Designing a minibinder for a PilZ domain protein

The target is a PilZ domain-containing protein from Sphingomonadaceae.

Target sequence: MASRWRRRRVCELRAEGMAQMVALRDISGSGARLDTRHPPALGAQVELRHPHAGSIIARVSEIGEGEIRISFDRQEGSVAFALGAIAADMTRD

Starting binder sequence: SGEEMAEEVIRAFDLAVERMIRNGVDIRELFDEFAEILRDNLSPSELRALLRSFLKRYRRKRERSPDHREFFDEFLSLIKEFLEEVQ

Predicted structure:
Amino acid sequence: MASRWRRRRVCELRAEGMAQMVALRDISGSGARLDTRHPPALGAQVELRHPHAGSIIARVSEIGEGEIRISFDRQEGSVAFALGAIAADMTRD
Amino acid sequence: SGEEMAEEVIRAFDLAVERMIRNGVDIRELFDEFAEILRDNLSPSELRALLRSFLKRYRRKRERSPDHREFFDEFLSLIKEFLEEVQ
Repeated sequence: MASRWRRRRVCELRAEGMAQMVALRDISGSGARLDTRHPPALGAQVELRHPHAGSIIARVSEIGEGEIRISFDRQEGSVAFALGAIAADMTRD
Repeated sequence: SGEEMAEEVIRAFDLAVERMIRNGVDIRELFDEFAEILRDNLSPSELRALLRSFLKRYRRKRERSPDHREFFDEFLSLIKEFLEEVQ
């Protein structure tokens, strides 16, 4: 798992009326791991905008050193978003 | 709804197919990433139904795309392999 294709795609993360650029490190149907130096609050609702896969609403589920995890809460569209992001990141358009 | 999710997943697969044909990516590597996500998010019966619809869809696309027959042969083979693994 940990060594499967490492992603560095820059995405926009919008939270609390602010936007920042983050690096997408990992994604699944249930959530994503993002590199950021300005983590939103735990539990905050955020929007992740991927340059090629569209956008998805999520919540901050975990805050670590230099990174956060966000959860898609198994919402409709989360699987399609994850597949789209993987396809874009693995194929370079 | 399950129908809406299936439609969205089909669109994501269609986009992935277009990208794989254009960019020449390792089809098995990308397919394995997709398969893992599908296994984690669909019941076996939902997954079997989705994979059967993929077989129908991409057989038709293969017929319409003779220049990419080898790609679709491999892609369909991976779908069939996955379907056989799903109980």

Every structure and binding outcome here is a computed prediction, with no laboratory measurement behind it.

What happens to affinity when Asn23Ser and Glu36Gln are introduced into the binder? Predicted affinity holds about steady, so the starting design remains the running best. Ser23 gives up asparagine's hydrogen bonds to the backbone of target Thr91 and Arg92, and the binder's Glu36 and Glu33 salt bridges to target Arg4 both disappear. These polar contacts seem dispensable.

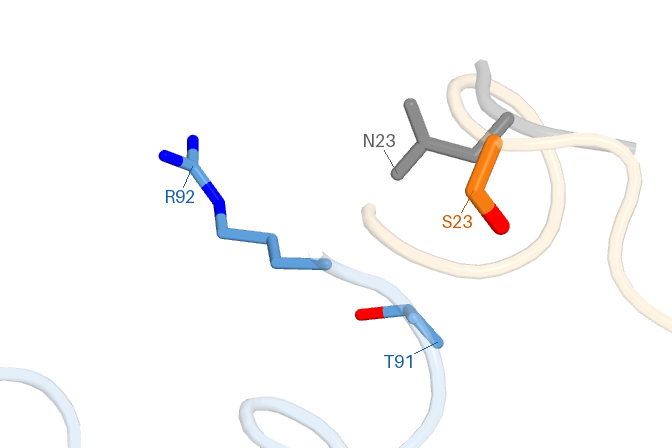
Asn23Ser beside target Thr91 and Arg92, with the old side chain gray, the new one orange and target residues blue. Dashes in these pictures mark polar contacts in a single prediction; the discussion ignores those that don't recur across predictions.

Would a mutant with Ser1Asn, Arg19Tyr and Asn23Leu outcompete the running best? No, it is predicted to lose badly, with no reliable bound structure. Binder Arg19 had lain against target Ala88 and Thr91 and paired with Asp93, a charge pairing tyrosine cannot make. Leucine also lacks Asn23's hydrogen-bonding amide, but no single replacement can be blamed.

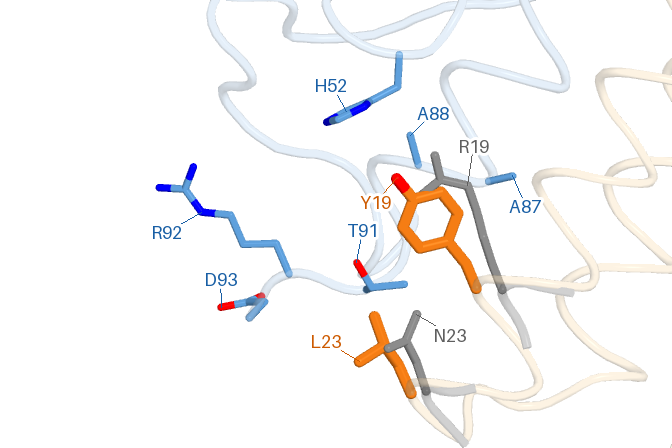
Arg19Tyr and Asn23Leu near target Ala88, Thr91, Arg92 and Asp93.

Is binding tighter, looser or the same with Phe34Leu? Tighter, by prediction, and this mutant becomes the running best. In the binder's second helix, Leu34 keeps the ring's contacts with target Leu83 and Ile86 but lets go of Ala87. Binder Ile37 now reaches target Ser28, while Glu36 loses its salt bridge. A smaller hydrophobic side chain may let the helices settle together more comfortably.

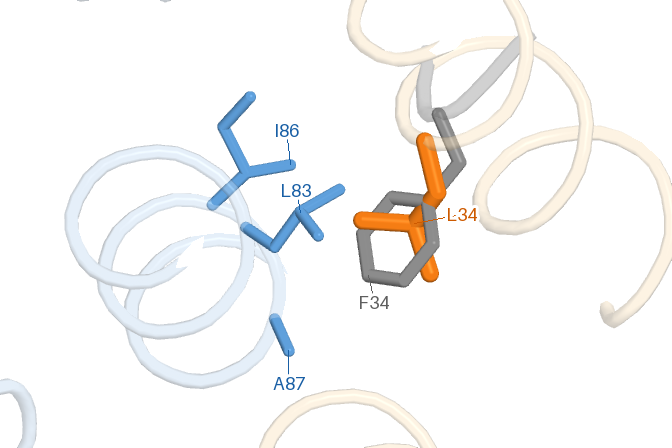
Phe34Leu with target Leu83, Ile86 and Ala87.

Is the mutant with Val9Tyr and Glu29Ala going to bind worse? Yes, it is expected to. In the binder's first helix, Tyr9 adds target Val79 to valine's contact with Leu83. Ala29, however, loses the salt bridge to target Arg4 and only grazes Met90. That loss, or the ring's bulk, may outweigh the added contact.

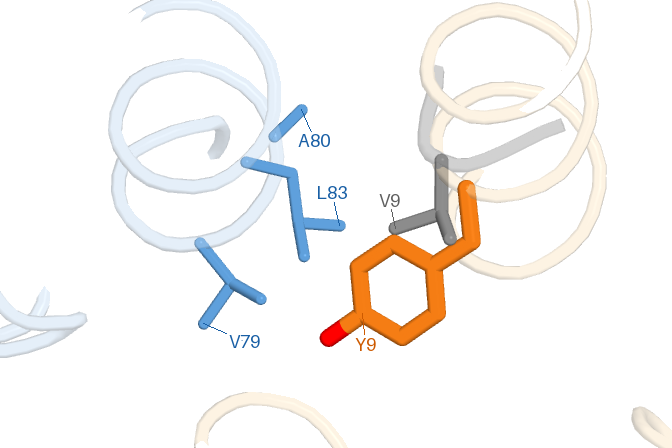
Val9Tyr with target Val79, Ala80 and Leu83.

Suppose Asn23Glu is introduced: what happens to binding? Modelled binding decreases sharply. Glu23 still rests on target Thr91, and the other changes are modest: binder Val9 gains target Val79 and binder Arg19 leaves Ala87. The contacts explain little, though a new negative charge near target Asp93 may be unwelcome.

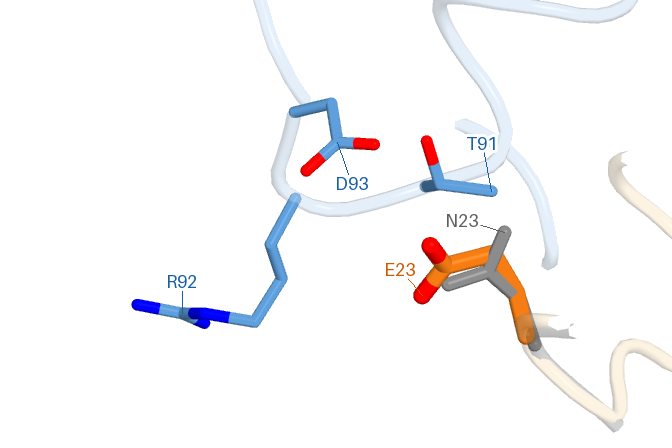
Asn23Glu beside target Thr91, Arg92 and Asp93.

How is binding affected by Phe13Leu and Ile37Tyr? It is predicted to be severely impaired, and no dependable complex emerges. Binder Phe13 had covered target Leu83, and Ile37 had nestled among Ser28, Ala82, Leu83 and Ile86. Tyrosine may be too large for that space, although shrinking Phe13 could also contribute.

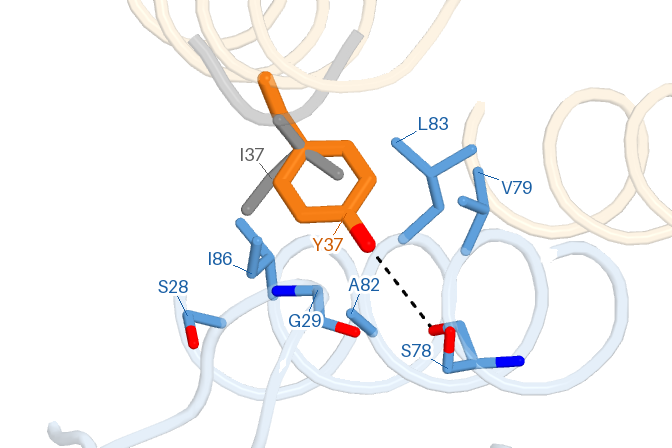
Ile37Tyr among target Ser28, Ala82, Leu83 and Ile86.

What happens to affinity with Val9Trp and Ile37Tyr? Predicted affinity falls steeply, again without a trustworthy pose. Both replacements put large rings where compact side chains had met target Leu83. Crowding is a plausible cause, but Ile37Tyr is never tested alone.

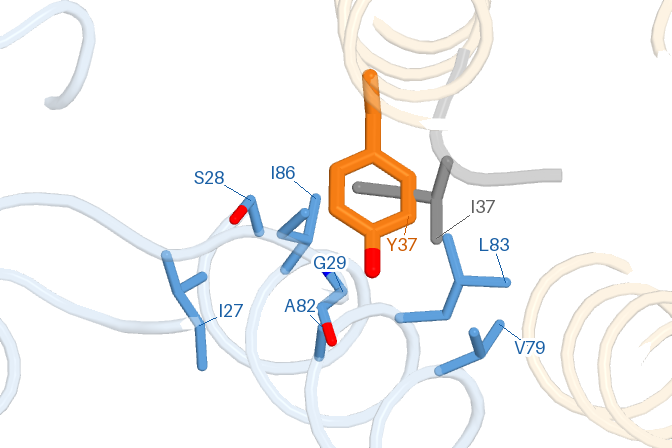
Ile37Tyr with target Ile27, Ser28, Gly29, Leu83 and Ile86.

Would the Leu30Phe mutant outcompete the running best? No, the prediction puts it far behind. Phe30 keeps leucine's contacts with target Ile86, Ala87 and Met90 and adds Trp5. Yet binder Val25 comes away from target Thr91, and binder Glu29 from Met90, suggesting that the ring disturbs its neighbours' fit.

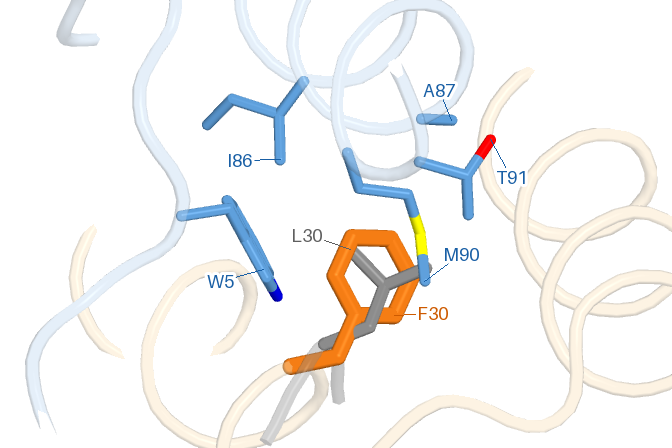
Leu30Phe with target Trp5, Ile86, Ala87, Met90 and Thr91.

What is the verdict on Val9Gly: tighter, looser or the same? Much looser in the model, which finds no convincing bound arrangement. Glycine removes the side chain that touched target Leu83 and also tends to destabilise helices. Either effect could account for the result.

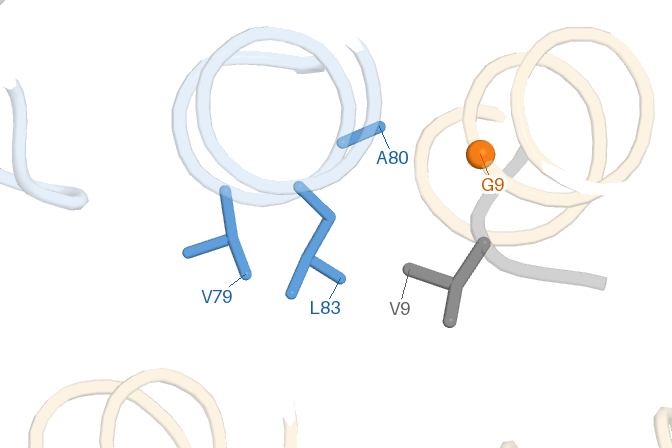
Val9Gly near target Val79, Ala80 and Leu83.

Will the mutant with Arg19Val, Val25Gln and Asn41Pro bind worse? Yes, far worse by prediction, with its placement uncertain. Binder Arg19 had stretched along target Ala87, Ala88 and Thr91, hydrogen bonding to the last, which valine cannot do. Gln25 makes a nonpolar contact with Thr91 polar, and proline may distort the helix where Asn41 met target Val79. Their separate costs are unknown.

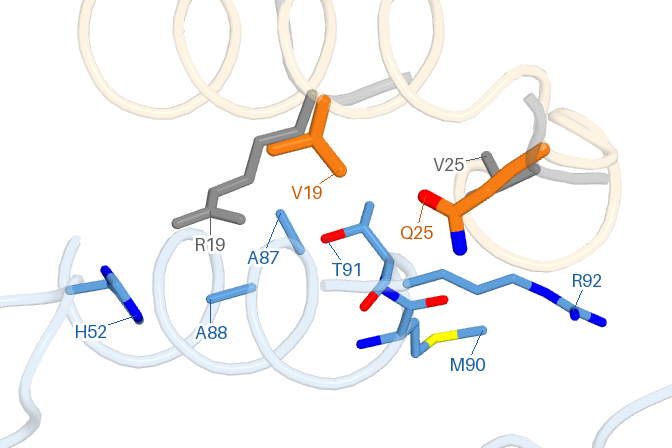
Arg19Val and Val25Gln, laid onto the earlier design's pose, near target Ala87, Ala88 and Thr91.

If Arg19His goes in, what happens to binding? Computed binding drops greatly. His19 retains target Ala88 but loses Ala87 and Thr91, hydrogen bond included, and binder Glu33 loses its salt bridge to target Arg4. This position appears to need arginine's reach and polar tip.

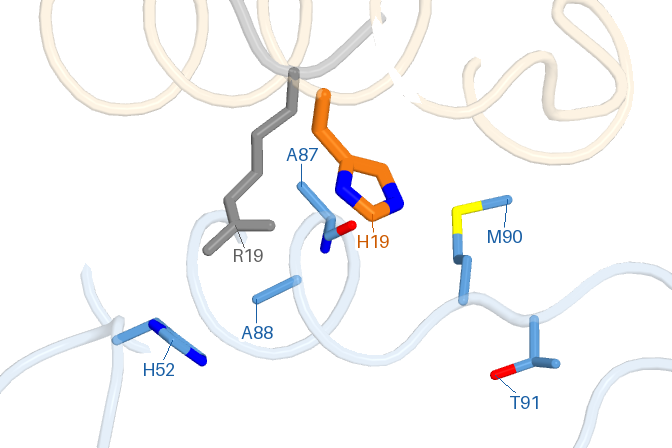
Arg19His with target Ala87, Ala88, Met90 and Thr91.

How would one characterise binding with Glu4Leu and Leu30Gln? Heavily impaired, according to the prediction. Leu4 removes a negative charge near target Glu76 but makes no lasting contact. Gln30 keeps only target Met90, giving up Ile86 and Ala87, and the binder's first helix gains contacts as Glu29 and Glu33 leave Met90. A polar amide probably suits this hydrophobic patch poorly, though its effect is not isolated.

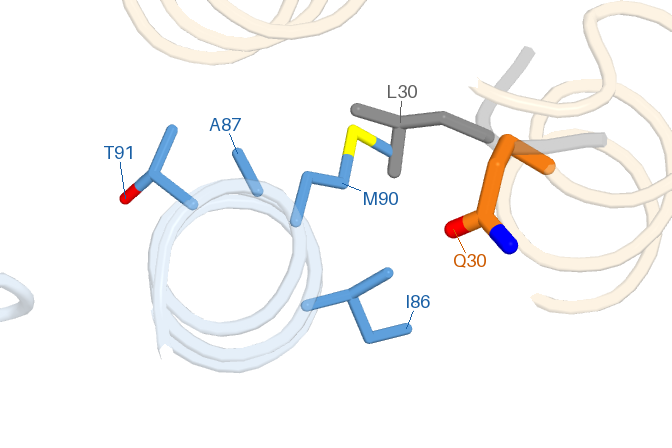
Leu30Gln with target Ile86, Ala87, Met90 and Thr91.

What do Glu4Asp, Glu8Leu and Glu33Asp do to affinity? Predicted affinity falls a long way. Asp4 still sits near the like charge of target Glu76, Leu8 only brushes the target, and Asp33 keeps both the Arg4 salt bridge and the Met90 contact. Binder Arg19 slips off target Ala87, but the contacts offer no clear explanation for so large a drop.

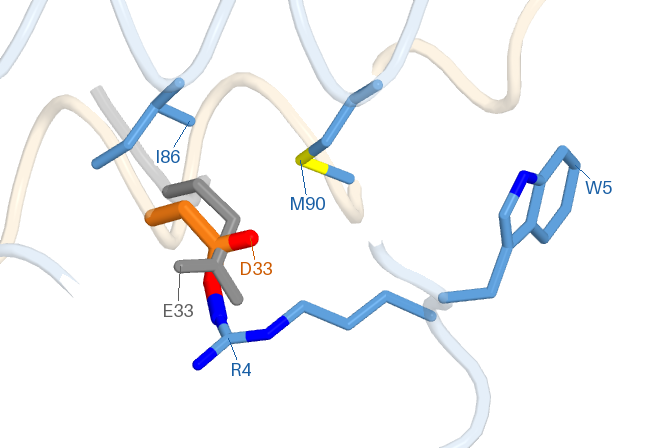
Glu33Asp with target Arg4, Trp5, Ile86 and Met90.

Would a mutant with Leu30Phe, Leu34Ile and Leu38Ile beat the running best? No, it is expected to lose by a wide margin. Binder positions 30 and 34 both lose target Ile86, while Ile38 keeps Leu83. Binder Ala12 also parts from Leu83. Leu30Phe was costly alone, so the isoleucines need not be responsible.

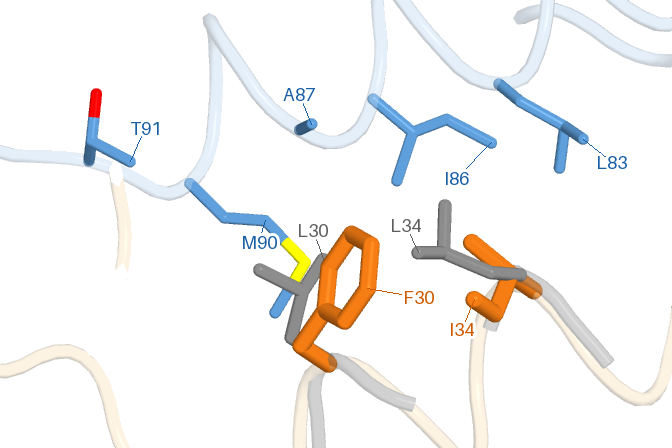
Leu30Phe and Leu34Ile with target Leu83, Ile86, Ala87 and Met90.

Tighter, looser or the same with Asn23Ala, Leu30Val and Leu34Gln? Looser, as modelled. Ala23 still touches target Thr91, but Val30 reaches only Met90. Gln34 stays against target Leu83 and hydrogen bonds to its backbone, yet leaves Ile86. The new bond may not make up for the lost hydrophobic packing.

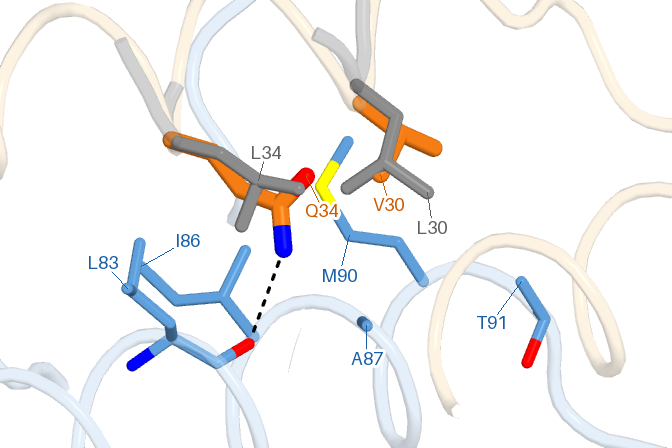
Leu30Val and Leu34Gln with target Leu83, Ile86, Ala87 and Met90.

Is the mutant with Glu33Arg and Ile37Val going to bind worse? No, it is predicted to bind better, and both replacements join Phe34Leu in the running best. Arg33 trades the salt bridge with target Arg4 for one with Asp26, hydrogen bonds to the Ile27 backbone, and lies along Ile86 and Met90. Val37 retains only target Leu83. Arginine's anchoring to a target strand is an appealing explanation, but the smaller valine may help too.

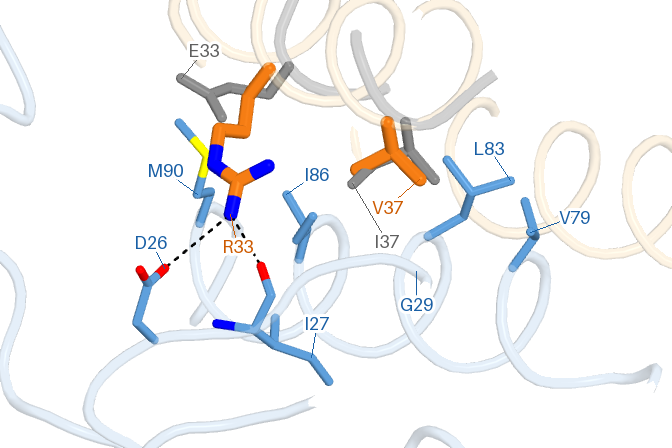
Glu33Arg and Ile37Val with target Asp26, Ile27, Leu83, Ile86 and Met90.

What happens to binding when Glu8Leu, Asn41Asp and Glu70Ala are introduced? Predicted binding increases, and this mutant becomes the running best. Asp41 leaves target Val79 and gains a hydrogen bond to the Gly29 backbone, while binder Leu42 takes up Val79. Binder Glu4 now touches target Glu76, and Leu30 loses Ala87. Leu8 skims the target as glutamate did, and position 70 has no stable contact either way. The new hydrogen bond may matter, but the credit cannot be divided.

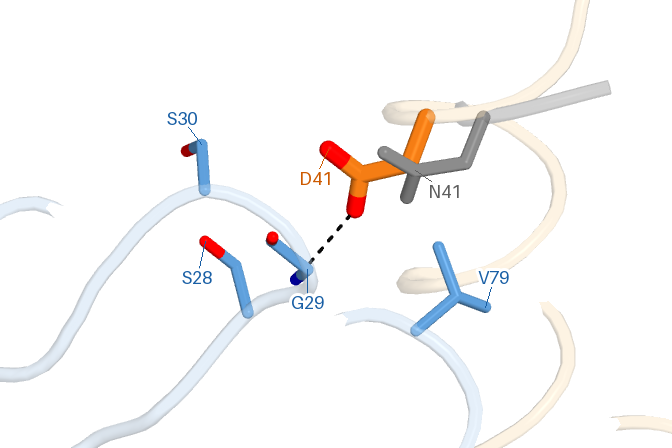
Asn41Asp with target Ser28, Gly29, Ser30 and Val79.

The best design overall carries Glu8Leu, Glu33Arg, Phe34Leu, Ile37Val, Asn41Asp and Glu70Ala. It is predicted to bind far better than the start, with a confidently modelled interface.

Final binder sequence: SGEEMAELVIRAFDLAVERMIRNGVDIRELFDRLAEVLRDDLSPSELRALLRSFLKRYRRKRERSPDHRAFFDEFLSLIKEFLEEVQ

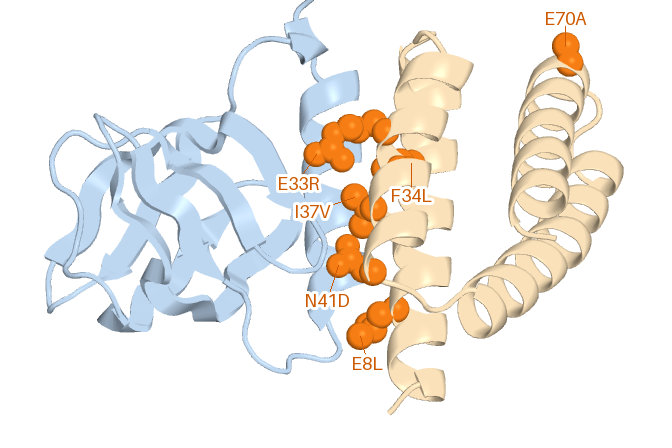
The final complex, with the target pale blue, the binder pale orange and side chains that differ from the start as orange spheres.

What does this target want from a binder? The predictions favor a close hydrophobic fit along the target helix from Val79 to Thr91. The binder's Val9, Ala12, Phe13, Leu34, Val37 and Leu38 surround target Leu83, with Leu34 also reaching Ile86. Binder Leu42 covers target Val79, Leu30 meets Met90, and Val25 meets Thr91.

Around that core, the predictions favor polar side chains that can reach a partner. Binder Arg19 runs along target Ala87, Ala88 and Thr91, Arg33 reaches Asp26 and the Ile27 backbone, and Asp41 meets the Gly29 backbone. The last two arrived alongside other replacements, so their individual value is less certain.

The predictions disfavor glycine at binder position 9, histidine at 19, glutamate at 23 and phenylalanine at 30, and prefer leucine to phenylalanine at 34. Combined mutants also caution against large rings at 9 or 37 and glutamine at 30 or 34. Medium-sized aliphatic side chains seem to suit this core better than added bulk.